# Nanobody design review: a glutaredoxin domain-containing protein

The target was a glutaredoxin domain-containing protein from Lophotrochozoa.

Target sequence: MASAIPFVDYKIKQRKVLLFSKTFSPESSMVKSILSQYSLSDKDYEIVEIEKRQDCVQIENYFQFLCLDDSRAVPQLFIDGHYIGGAKQINLLQKSGELKRILKEAHALD

Starting nanobody, numbered sequentially along the chain: QVQLVETGGGSVQAGDSLTLSCAASERTANIRIVGWYRQVPGKEREPVAALHINLGMTNYADSVEGRFTISRDNAKNTMYLRMSSLKPEDTAVYYCAAFKLDDDDDLIPYWGQGTQVTVSS

The predicted pose of the binder on its target:
């Protein structure tokens, strides 16, 4: 239970929409604002703030492998067990309308 | 000790397809991620595709998305990279990688020896 990798894997499987974030991160705040437009239920959507966790560095190290783009940064968004992207990709998906489609396919929108 | 052997590299023309295989010497229960990396001389090794064993999730580098497909045959301990619509920019040494979780919750990489892929215009 204290291990970072099993924790991250569990959260990705447990929630339809999962955002890893740091409360002070401007990029994380932008993504939270984008997602707030979609009336996501608390059952489906979870934000994991990592900056105060004892395993923060281990979680960030895992992102390098999990996200493929060598990013250790937050935010990192997962929907329906699939990696969606960090701040740049999420903004692009929002502007194109593709983020809404992805959320609908995951049954995260009513 | 995980040993990985890549096969399937070679020389092809732009637009062709090629499939790389990566066979593992033994099954290991703690492999979390398998993937493909590539390296052009003078550049750092870069990720191409990854398959997350427990999640069943696949990820691709932007430069190959829509053209490359990673897959795995669990019974044979073999992973594949199907490369289509190849471009001269895909020319590189391709490395198979496996990432094993150790007792300290660290991912430990194991690498194959590499296989050359050359794409002529």
């Amino acid at each position: 239970m204290a291990s970072a990798i099993p924790f991250v894997d569990y959260k990705i499987k447990q929630r339809k929409v999962l955002l890893f974030s740091k409360t002070f991160s401007p990029e994380s705040s932008m993504v939270k604002s984008i997602l707030s437009q979609y009336s996501l239920s608390d059952k489906d959507y979870e934000i994991v703030e990592i900056e105060k966790r004892q395993d923060c560095v281990q979680i960030e190290n895992y992102f390098q492998f999990l996200c493929l783009d060598d990013s250790r940064a937050v935010p990192q968004l997962f929907i329906d067990g699939h990696y969606i992207g960090g701040a740049k990709q999420i903004n692009l998906l929002q502007k194109s309308g593709e983020l809404k489609r992805i959320l609908k396919e995951a049954h995260a929108l009513d | 000790q995980v040993q990985l052997v890549e096969t399937g590299g070679g020389s092809v023309q732009a637009g062709d397809s090629l499939t790389l295989s990566c066979a593992a010497s033994e099954r290991t229960a703690n492999i979390r991620i398998v993937g493909w990396y590539r390296q052009v001389p003078g550049k750092e090794r870069e990720p191409v595709a990854a398959l997350h064993i427990n999640l069943g999730m696949t990820n691709y580098a932007d430069s190959v998305e829509g053209r490359f497909t990673i897959s795995r045959d669990n019974a044979k301990n073999t992973m594949y990279l199907r490369m289509s619509s190849l471009k001269p920019e895909d020319t590189a040494v391709y490395y198979c990688a496996a990432f094993k979780l150790d007792d300290d919750d660290d991912l430990i990489p194991y690498w194959g020896q590499g296989t050359q892929v050359t794409v002529s215009s």

All structures and binding effects described here were predicted by computation; none were measured.

## Variant 1

Mutating the nanobody's Asp103 to Glu left predicted binding about the same. The mutation lengthened a CDR3 side chain and kept its negative charge. Neither version could be placed reliably on the target, and the starting design remained the best design so far.

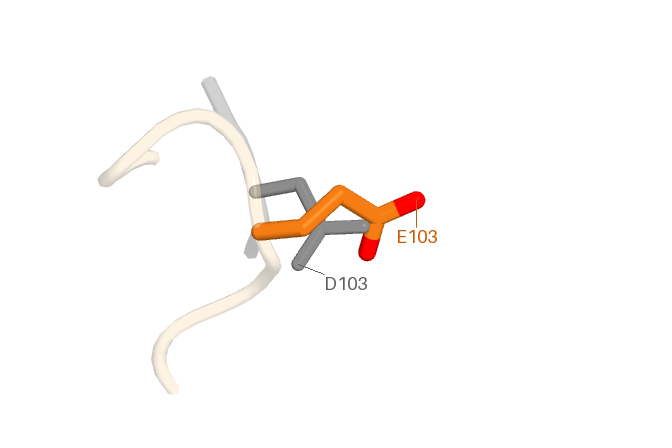
Asp103 to Glu, with the old side chain gray and the new one orange; target residues, blue in close-ups, are too distant to appear here. In every panel, a dashed line is a polar contact in that particular model; a bond that most other predictions lack is treated as absent in the text.

## Variant 2

Asn59 to Phe in CDR2, with Asp105 to Tyr in CDR3, gave a poorer predicted binder than the starting design. Aromatic rings offer more surface to bury than the small polar groups they replaced, but no dependable binding geometry emerged. Both mutations were dropped.

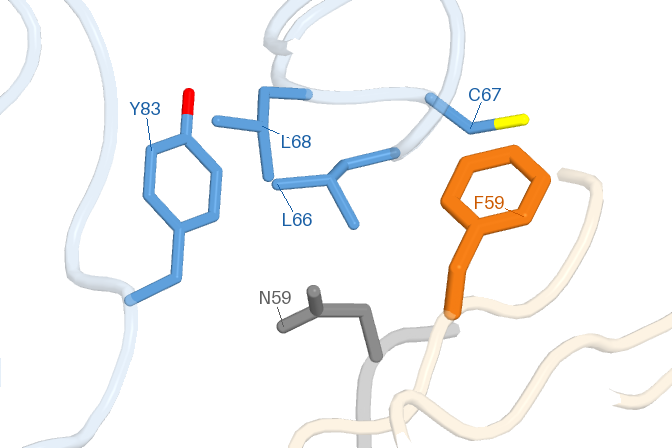
Asn59 to Phe, beside target Leu66, Cys67, Leu68 and Tyr83.

## Variant 3

Arg32 to Val in CDR1 was paired with Asp105 to Gly, and the result was a poorer predicted binder. Both positions lost their charge, and glycine can loosen a loop, but the modelled complex was too uncertain to show whether either effect mattered.

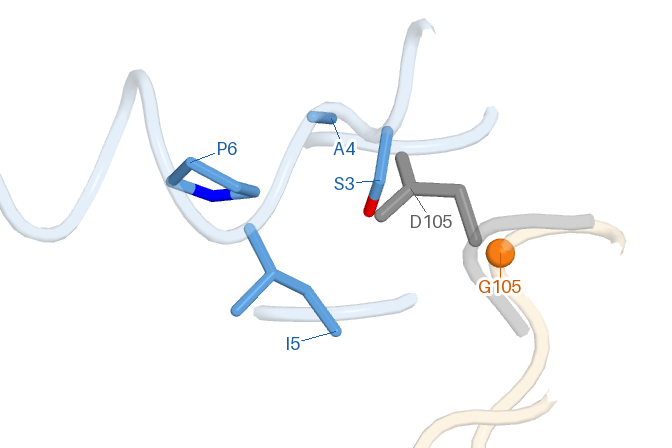
Asp105 to Gly, with target Ser3, Ala4, Ile5 and Pro6.

## Variant 4

Thr28 to Ile, Ile33 to Leu and Val34 to Ile in CDR1, together with Asp105 to Tyr, made a poorer predicted binder than the start. The loops became more hydrophobic overall without settling on a well-defined site, so no contact could account for the decline.

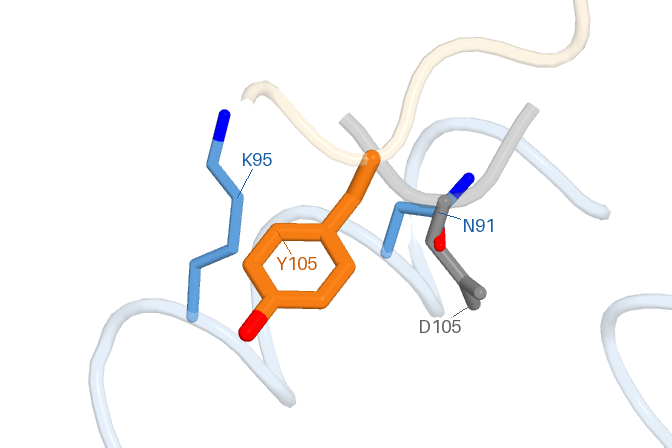
Asp105 to Tyr near target Asn91 and Lys95, with the old binder superimposed on the new pose.

## Variant 5

With Asn59 to Lys in CDR2 and Phe99 to Met in CDR3, the nanobody was a poorer predicted binder. One mutation added a positive charge, and the other exchanged a rigid ring for a flexible chain. Placement stayed doubtful, and their effects could not be separated.

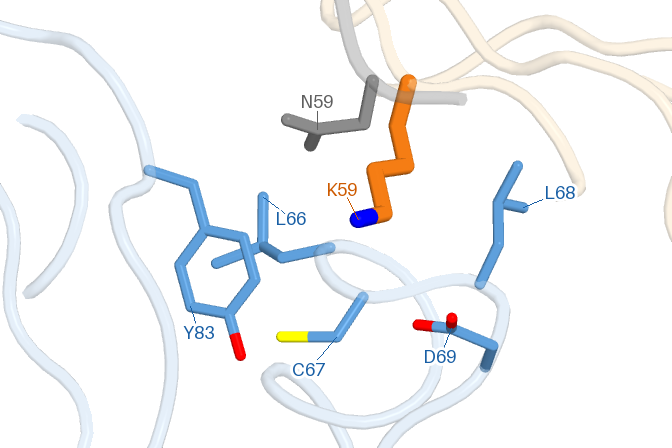
Asn59 to Lys, alongside target Leu66, Cys67, Leu68, Asp69 and Tyr83.

## Variant 6

The CDR2 mutations Met57 to Ile and Asn59 to Arg produced a poorer predicted binder. They put a branched side chain and a long, positively charged one close together in the sequence. There was no trustworthy interface from which to read a cause.

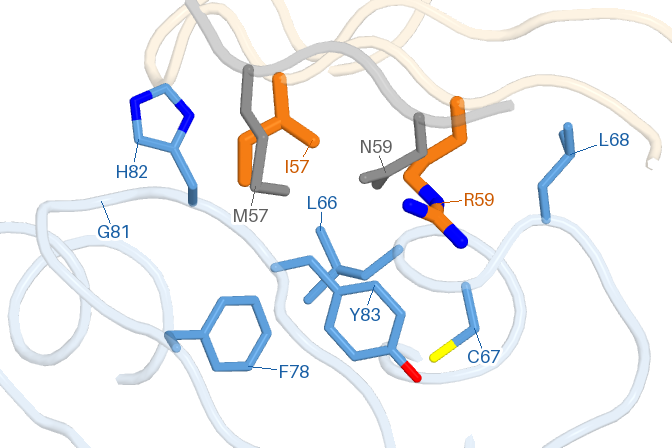
Met57 to Ile and Asn59 to Arg, with target residues including Leu66, Leu68, Phe78 and Tyr83.

## Variant 7

On its own, Leu55 to Arg in CDR2 made the starting design a poorer predicted binder. This suggested that position 55 suited a hydrophobic side chain better than a long cationic one, although the uncertain geometry offered no contacts to confirm it.

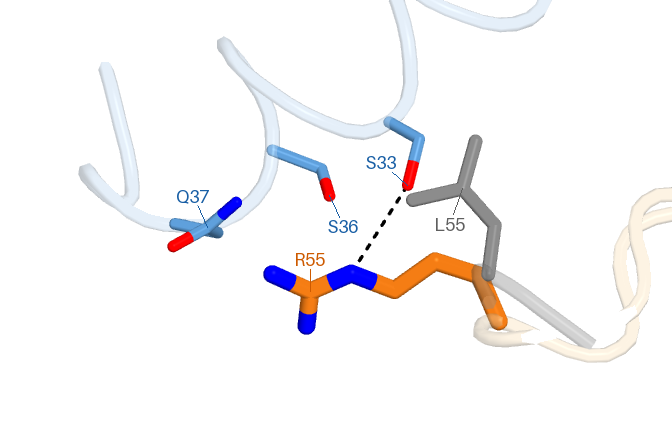
Leu55 to Arg near target Ser33, Ser36 and Gln37, with the old binder overlaid on the new pose.

## Variant 8

Combining Gly56 to Arg in CDR2 with Asp105 to Tyr yielded a poorer predicted binder, again without a credible placement. Tyr105 had now appeared in three poorer variants, but always with other mutations, so its own effect remained unknown.

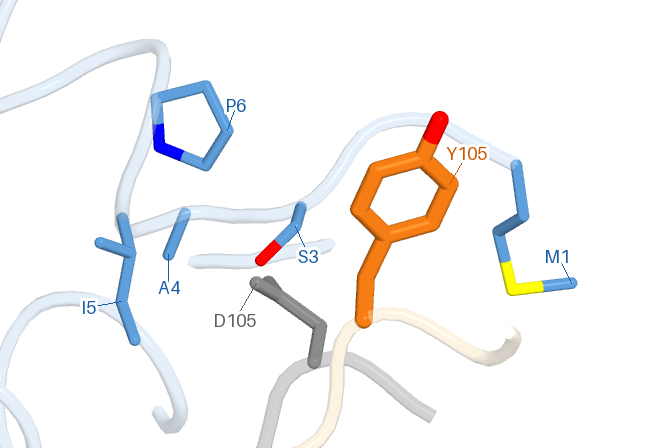
Asp105 to Tyr, beside target Met1, Ser3, Ala4, Ile5 and Pro6.

## Variant 9

This variant joined Arg32 to Val with the CDR3 mutations Phe99 to Trp, Asp105 to Trp and Leu107 to Lys. It was a poorer predicted binder. A bulkier, more positive CDR3 brought no convincing interface, leaving the loss unexplained.

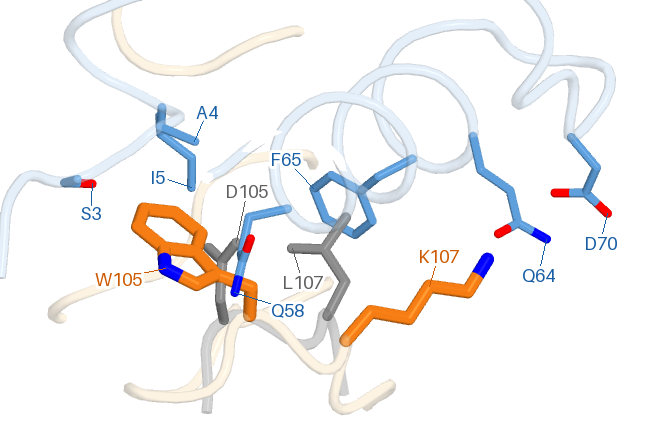
Asp105 to Trp and Leu107 to Lys near target Ile5, Gln64, Phe65 and Asp70, with the old binder aligned to the new pose.

## Variant 10

Ile33 to Leu, Met57 to Leu, Asn59 to His and Leu107 to Ala, spread across all three CDRs, resulted in a poorer predicted binder. The complex was too uncertain to interpret, and the starting design was still the best design so far.

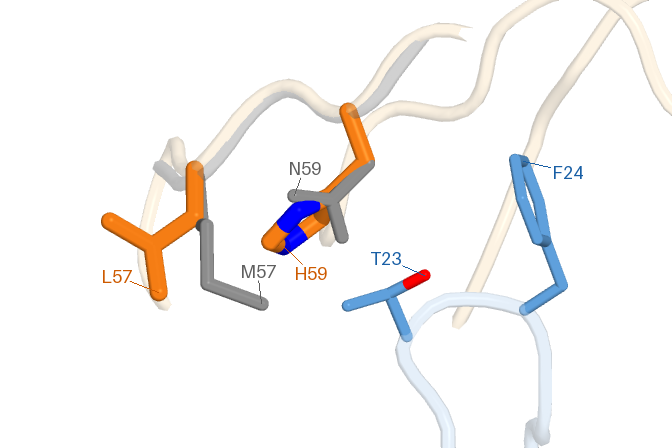
Asn59 to His and Met57 to Leu near target Thr23 and Phe24, with the old binder superimposed on the new pose.

## Variant 11

The single mutation Asn59 to Leu gave a better predicted binder. Where the starting design had lacked a reliable placement, this one had a defined site, with Leu59 in CDR2 resting against target Leu66, Leu68 and Tyr83.

These target residues, from a helix, a loop and a strand respectively, formed a largely hydrophobic patch. Leucine plausibly helped in this background by offering it a matching nonpolar surface. The variant became the best design so far.

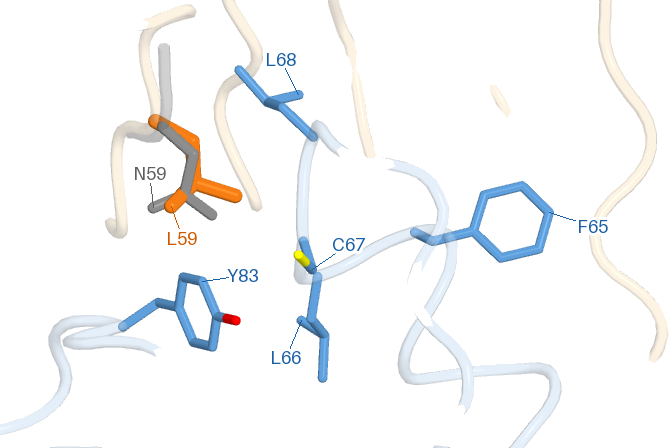
Asn59 to Leu, among target Phe65, Leu66, Cys67, Leu68 and Tyr83.

## Variant 12

Adding Ile33 to Leu, His52 to Phe, Asn54 to His and Asp105 to Leu to the Leu59 design made it a poorer predicted binder. Beforehand, the nanobody's Ile33 had touched target Phe65, His52 had met target Leu66, and Asp105 had lain against target Ser3. Asn54 had shared a backbone hydrogen bond with target Lys13.

Afterward, the nanobody could no longer be placed reliably. Every mutation altered an interface residue, so none could be singled out, and all were discarded.

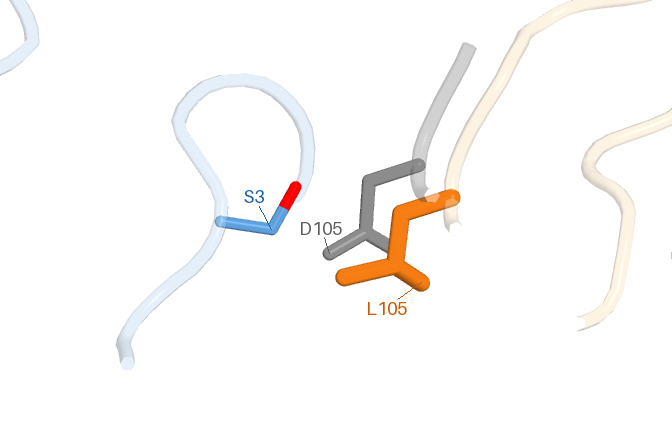
Asp105 to Leu beside target Ser3, with the variant overlaid on the earlier design's pose.

## Variant 13

Val34 to Ile, Asn54 to Glu, Leu59 to Asn and Asp104 to Asn together produced a far better predicted binder than the Leu59 design. In CDR2, Glu54 formed a salt bridge with target Lys13 in place of the backbone hydrogen bond. The restored Asn59 hydrogen-bonded to the backbone of target Leu66 and sat against target Cys67, Leu68 and Tyr83.

Position 34 made no consistent target contact before or after, while Asn104 in CDR3 only grazed target Ser3. Elsewhere, Ile33 gained contact with target Tyr62 and Leu66, and Ala50 with target Leu68, while Met57 lost contact with target Tyr83.

The new charge pair was a plausible contributor, but no mutation was isolated. Asn59 had also been in the starting design, so its value probably depended on the surrounding sequence. All four mutations were carried forward.

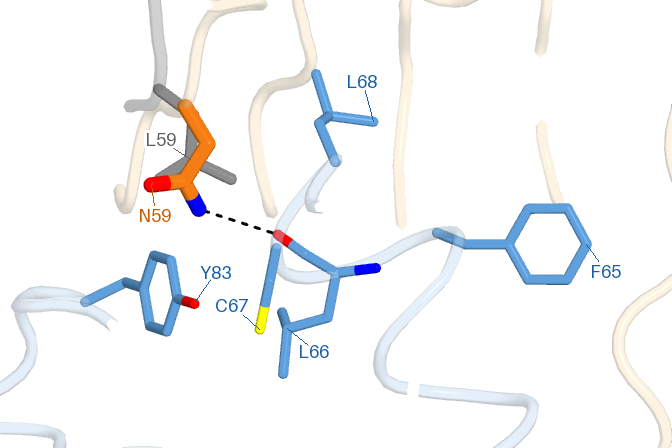
Leu59 to Asn, with target Phe65, Leu66, Cys67, Leu68 and Tyr83.

## Variant 14

With Arg32 to His and Asn59 to Ser, the nanobody was a better predicted binder than the best design so far. Arg32 in CDR1 had formed a salt bridge with target Asp9. His32 instead hydrogen-bonded to target Asp9 and Tyr62 and leaned against target Ile5, so a compact polar ring may have suited this mixed surface.

Ser59 kept the hydrogen bond to the backbone of target Leu66 and the contacts with target Cys67 and Leu68. It no longer reached target Tyr83, which the nanobody's Met57 touched again, perhaps because serine left more room. Either mutation could have driven the gain, and both were kept.

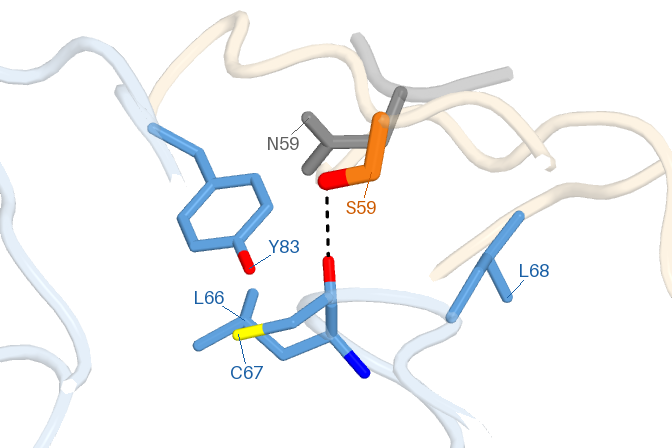
Asn59 to Ser, beside target Leu66, Cys67, Leu68 and Tyr83.

## Variant 15

Thr28 to Ile, Ser59 to Asn, Lys100 to Arg and Asp105 to Leu turned the best design so far into a poorer predicted binder. Positions 28 and 100 had no lasting target contact in either form. Asn59 retained the hydrogen bond to the backbone of target Leu66 but traded contact with target Cys67 for Tyr83, and His32 gained packing against target Tyr62.

Leu105 still lay against target Ser3 and Pro6, but its side chain could not make the hydrogen bond that Asp105 had made to that serine. This loss, or the larger residue at 59, may have contributed. None of the mutations was retained.

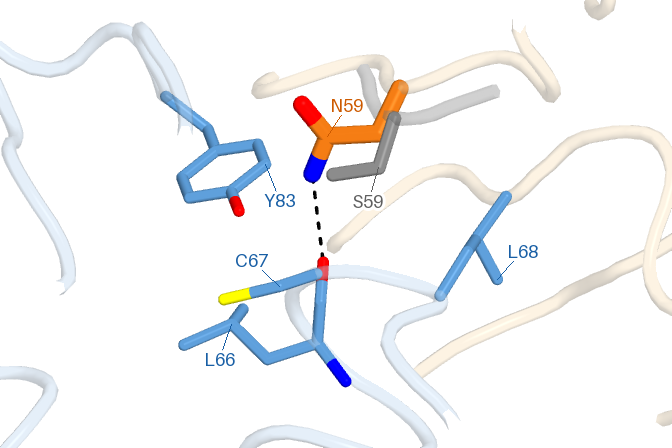
Ser59 to Asn, alongside target Leu66, Cys67, Leu68 and Tyr83.

## Variant 16

Ala50 to Ile, a lone mutation in CDR2, gave a poorer predicted binder. Both side chains touched target Leu68, but with isoleucine present, the nanobody's Ile33 lost contact with target Phe65 and Leu66, and His52 also parted from target Leu66.

The nanobody's Asp62 meanwhile met target Asp69, gaining a backbone hydrogen bond but bringing like charges together. The extra bulk probably shifted the nanobody away from the hydrophobic face of the helix. Ala50 stayed.

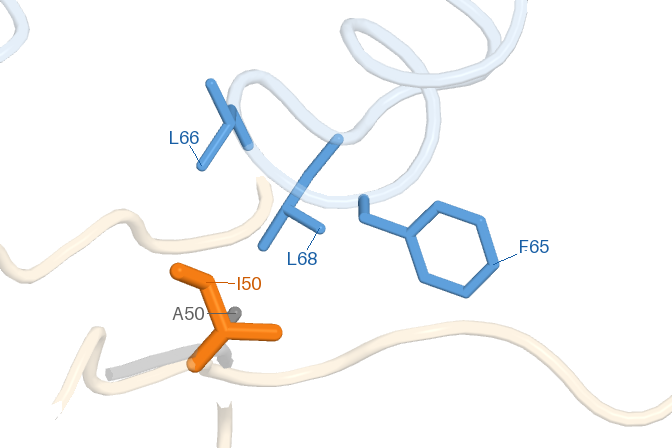
Ala50 to Ile, with target Phe65, Leu66 and Leu68.

## Variant 17

Pairing Leu55 to Ala in CDR2 with Leu107 to Met in CDR3 made a far poorer predicted binder. Leu55 had nestled against target Asp9, Ile12 and Lys13, and Leu107 against target Ile5, Tyr62 and Phe65. Without them, the nanobody had no dependable placement.

Alanine removed much of one hydrophobic side chain, while methionine made the other longer and more flexible. Either could have disrupted the fit, and neither was kept.

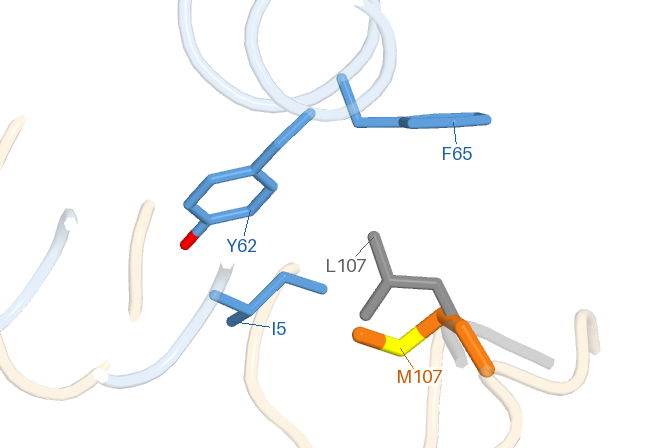
Leu107 to Met near target Ile5, Tyr62 and Phe65, with the variant superimposed on the earlier design's pose.

## Final design

Variant 14 was the best overall, a far better predicted binder than the start, with a confidently modelled interface. Its net mutations were Arg32 to His, Val34 to Ile, Asn54 to Glu, Asn59 to Ser and Asp104 to Asn.

Final sequence: QVQLVETGGGSVQAGDSLTLSCAASERTANIHIIGWYRQVPGKEREPVAALHIELGMTSYADSVEGRFTISRDNAKNTMYLRMSSLKPEDTAVYYCAAFKLDDNDDLIPYWGQGTQVTVSS

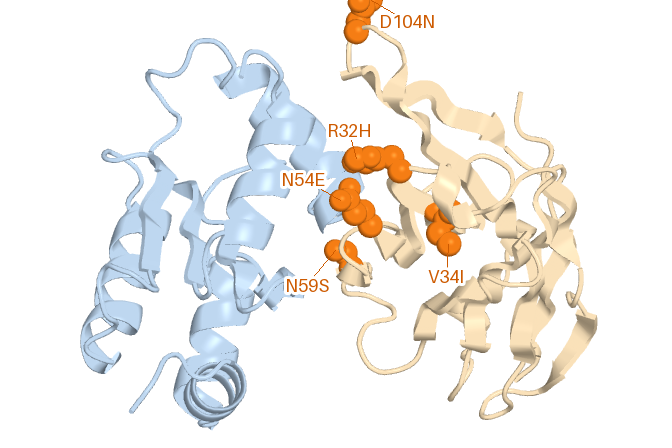
The final complex, with the target pale blue, the nanobody pale orange and the side chains that differ from the start as orange spheres.

## What this target wants from a binder

The predictions favored hydrophobic cover for target Ile5, Tyr62, Phe65 and Leu66, supplied by the nanobody's Ile33, Phe99, Leu101 and Leu107. Leu55 extended that cover to target Ile12, and Met57 reached from target Leu66 to Phe78, Gly81, His82 and Tyr83. Against target Leu68, which also met framework Pro47, position 50 did better with a small alanine than with isoleucine.

They also favored specific polar partners: His32 and His52 for target Asp9 and Tyr62, acidic Glu54 for target Lys13, and Asp105 for target Ser3. At position 59, leucine helped the starting design, but the best combination used a small serine hydrogen-bonded to the backbone of target Leu66. These polar preferences were inferred from combined mutations and were not tested singly.

The predictions argued most directly against isoleucine at nanobody position 50 and arginine at 55, and strongly against Ala55 combined with Met107. Aromatic or basic residues at 59 and replacements of Asp105 appeared only in poorer predicted binders, though always alongside other mutations. Overall, the predictions favored closely fitting hydrophobic side chains with well-placed polar partners over added bulk.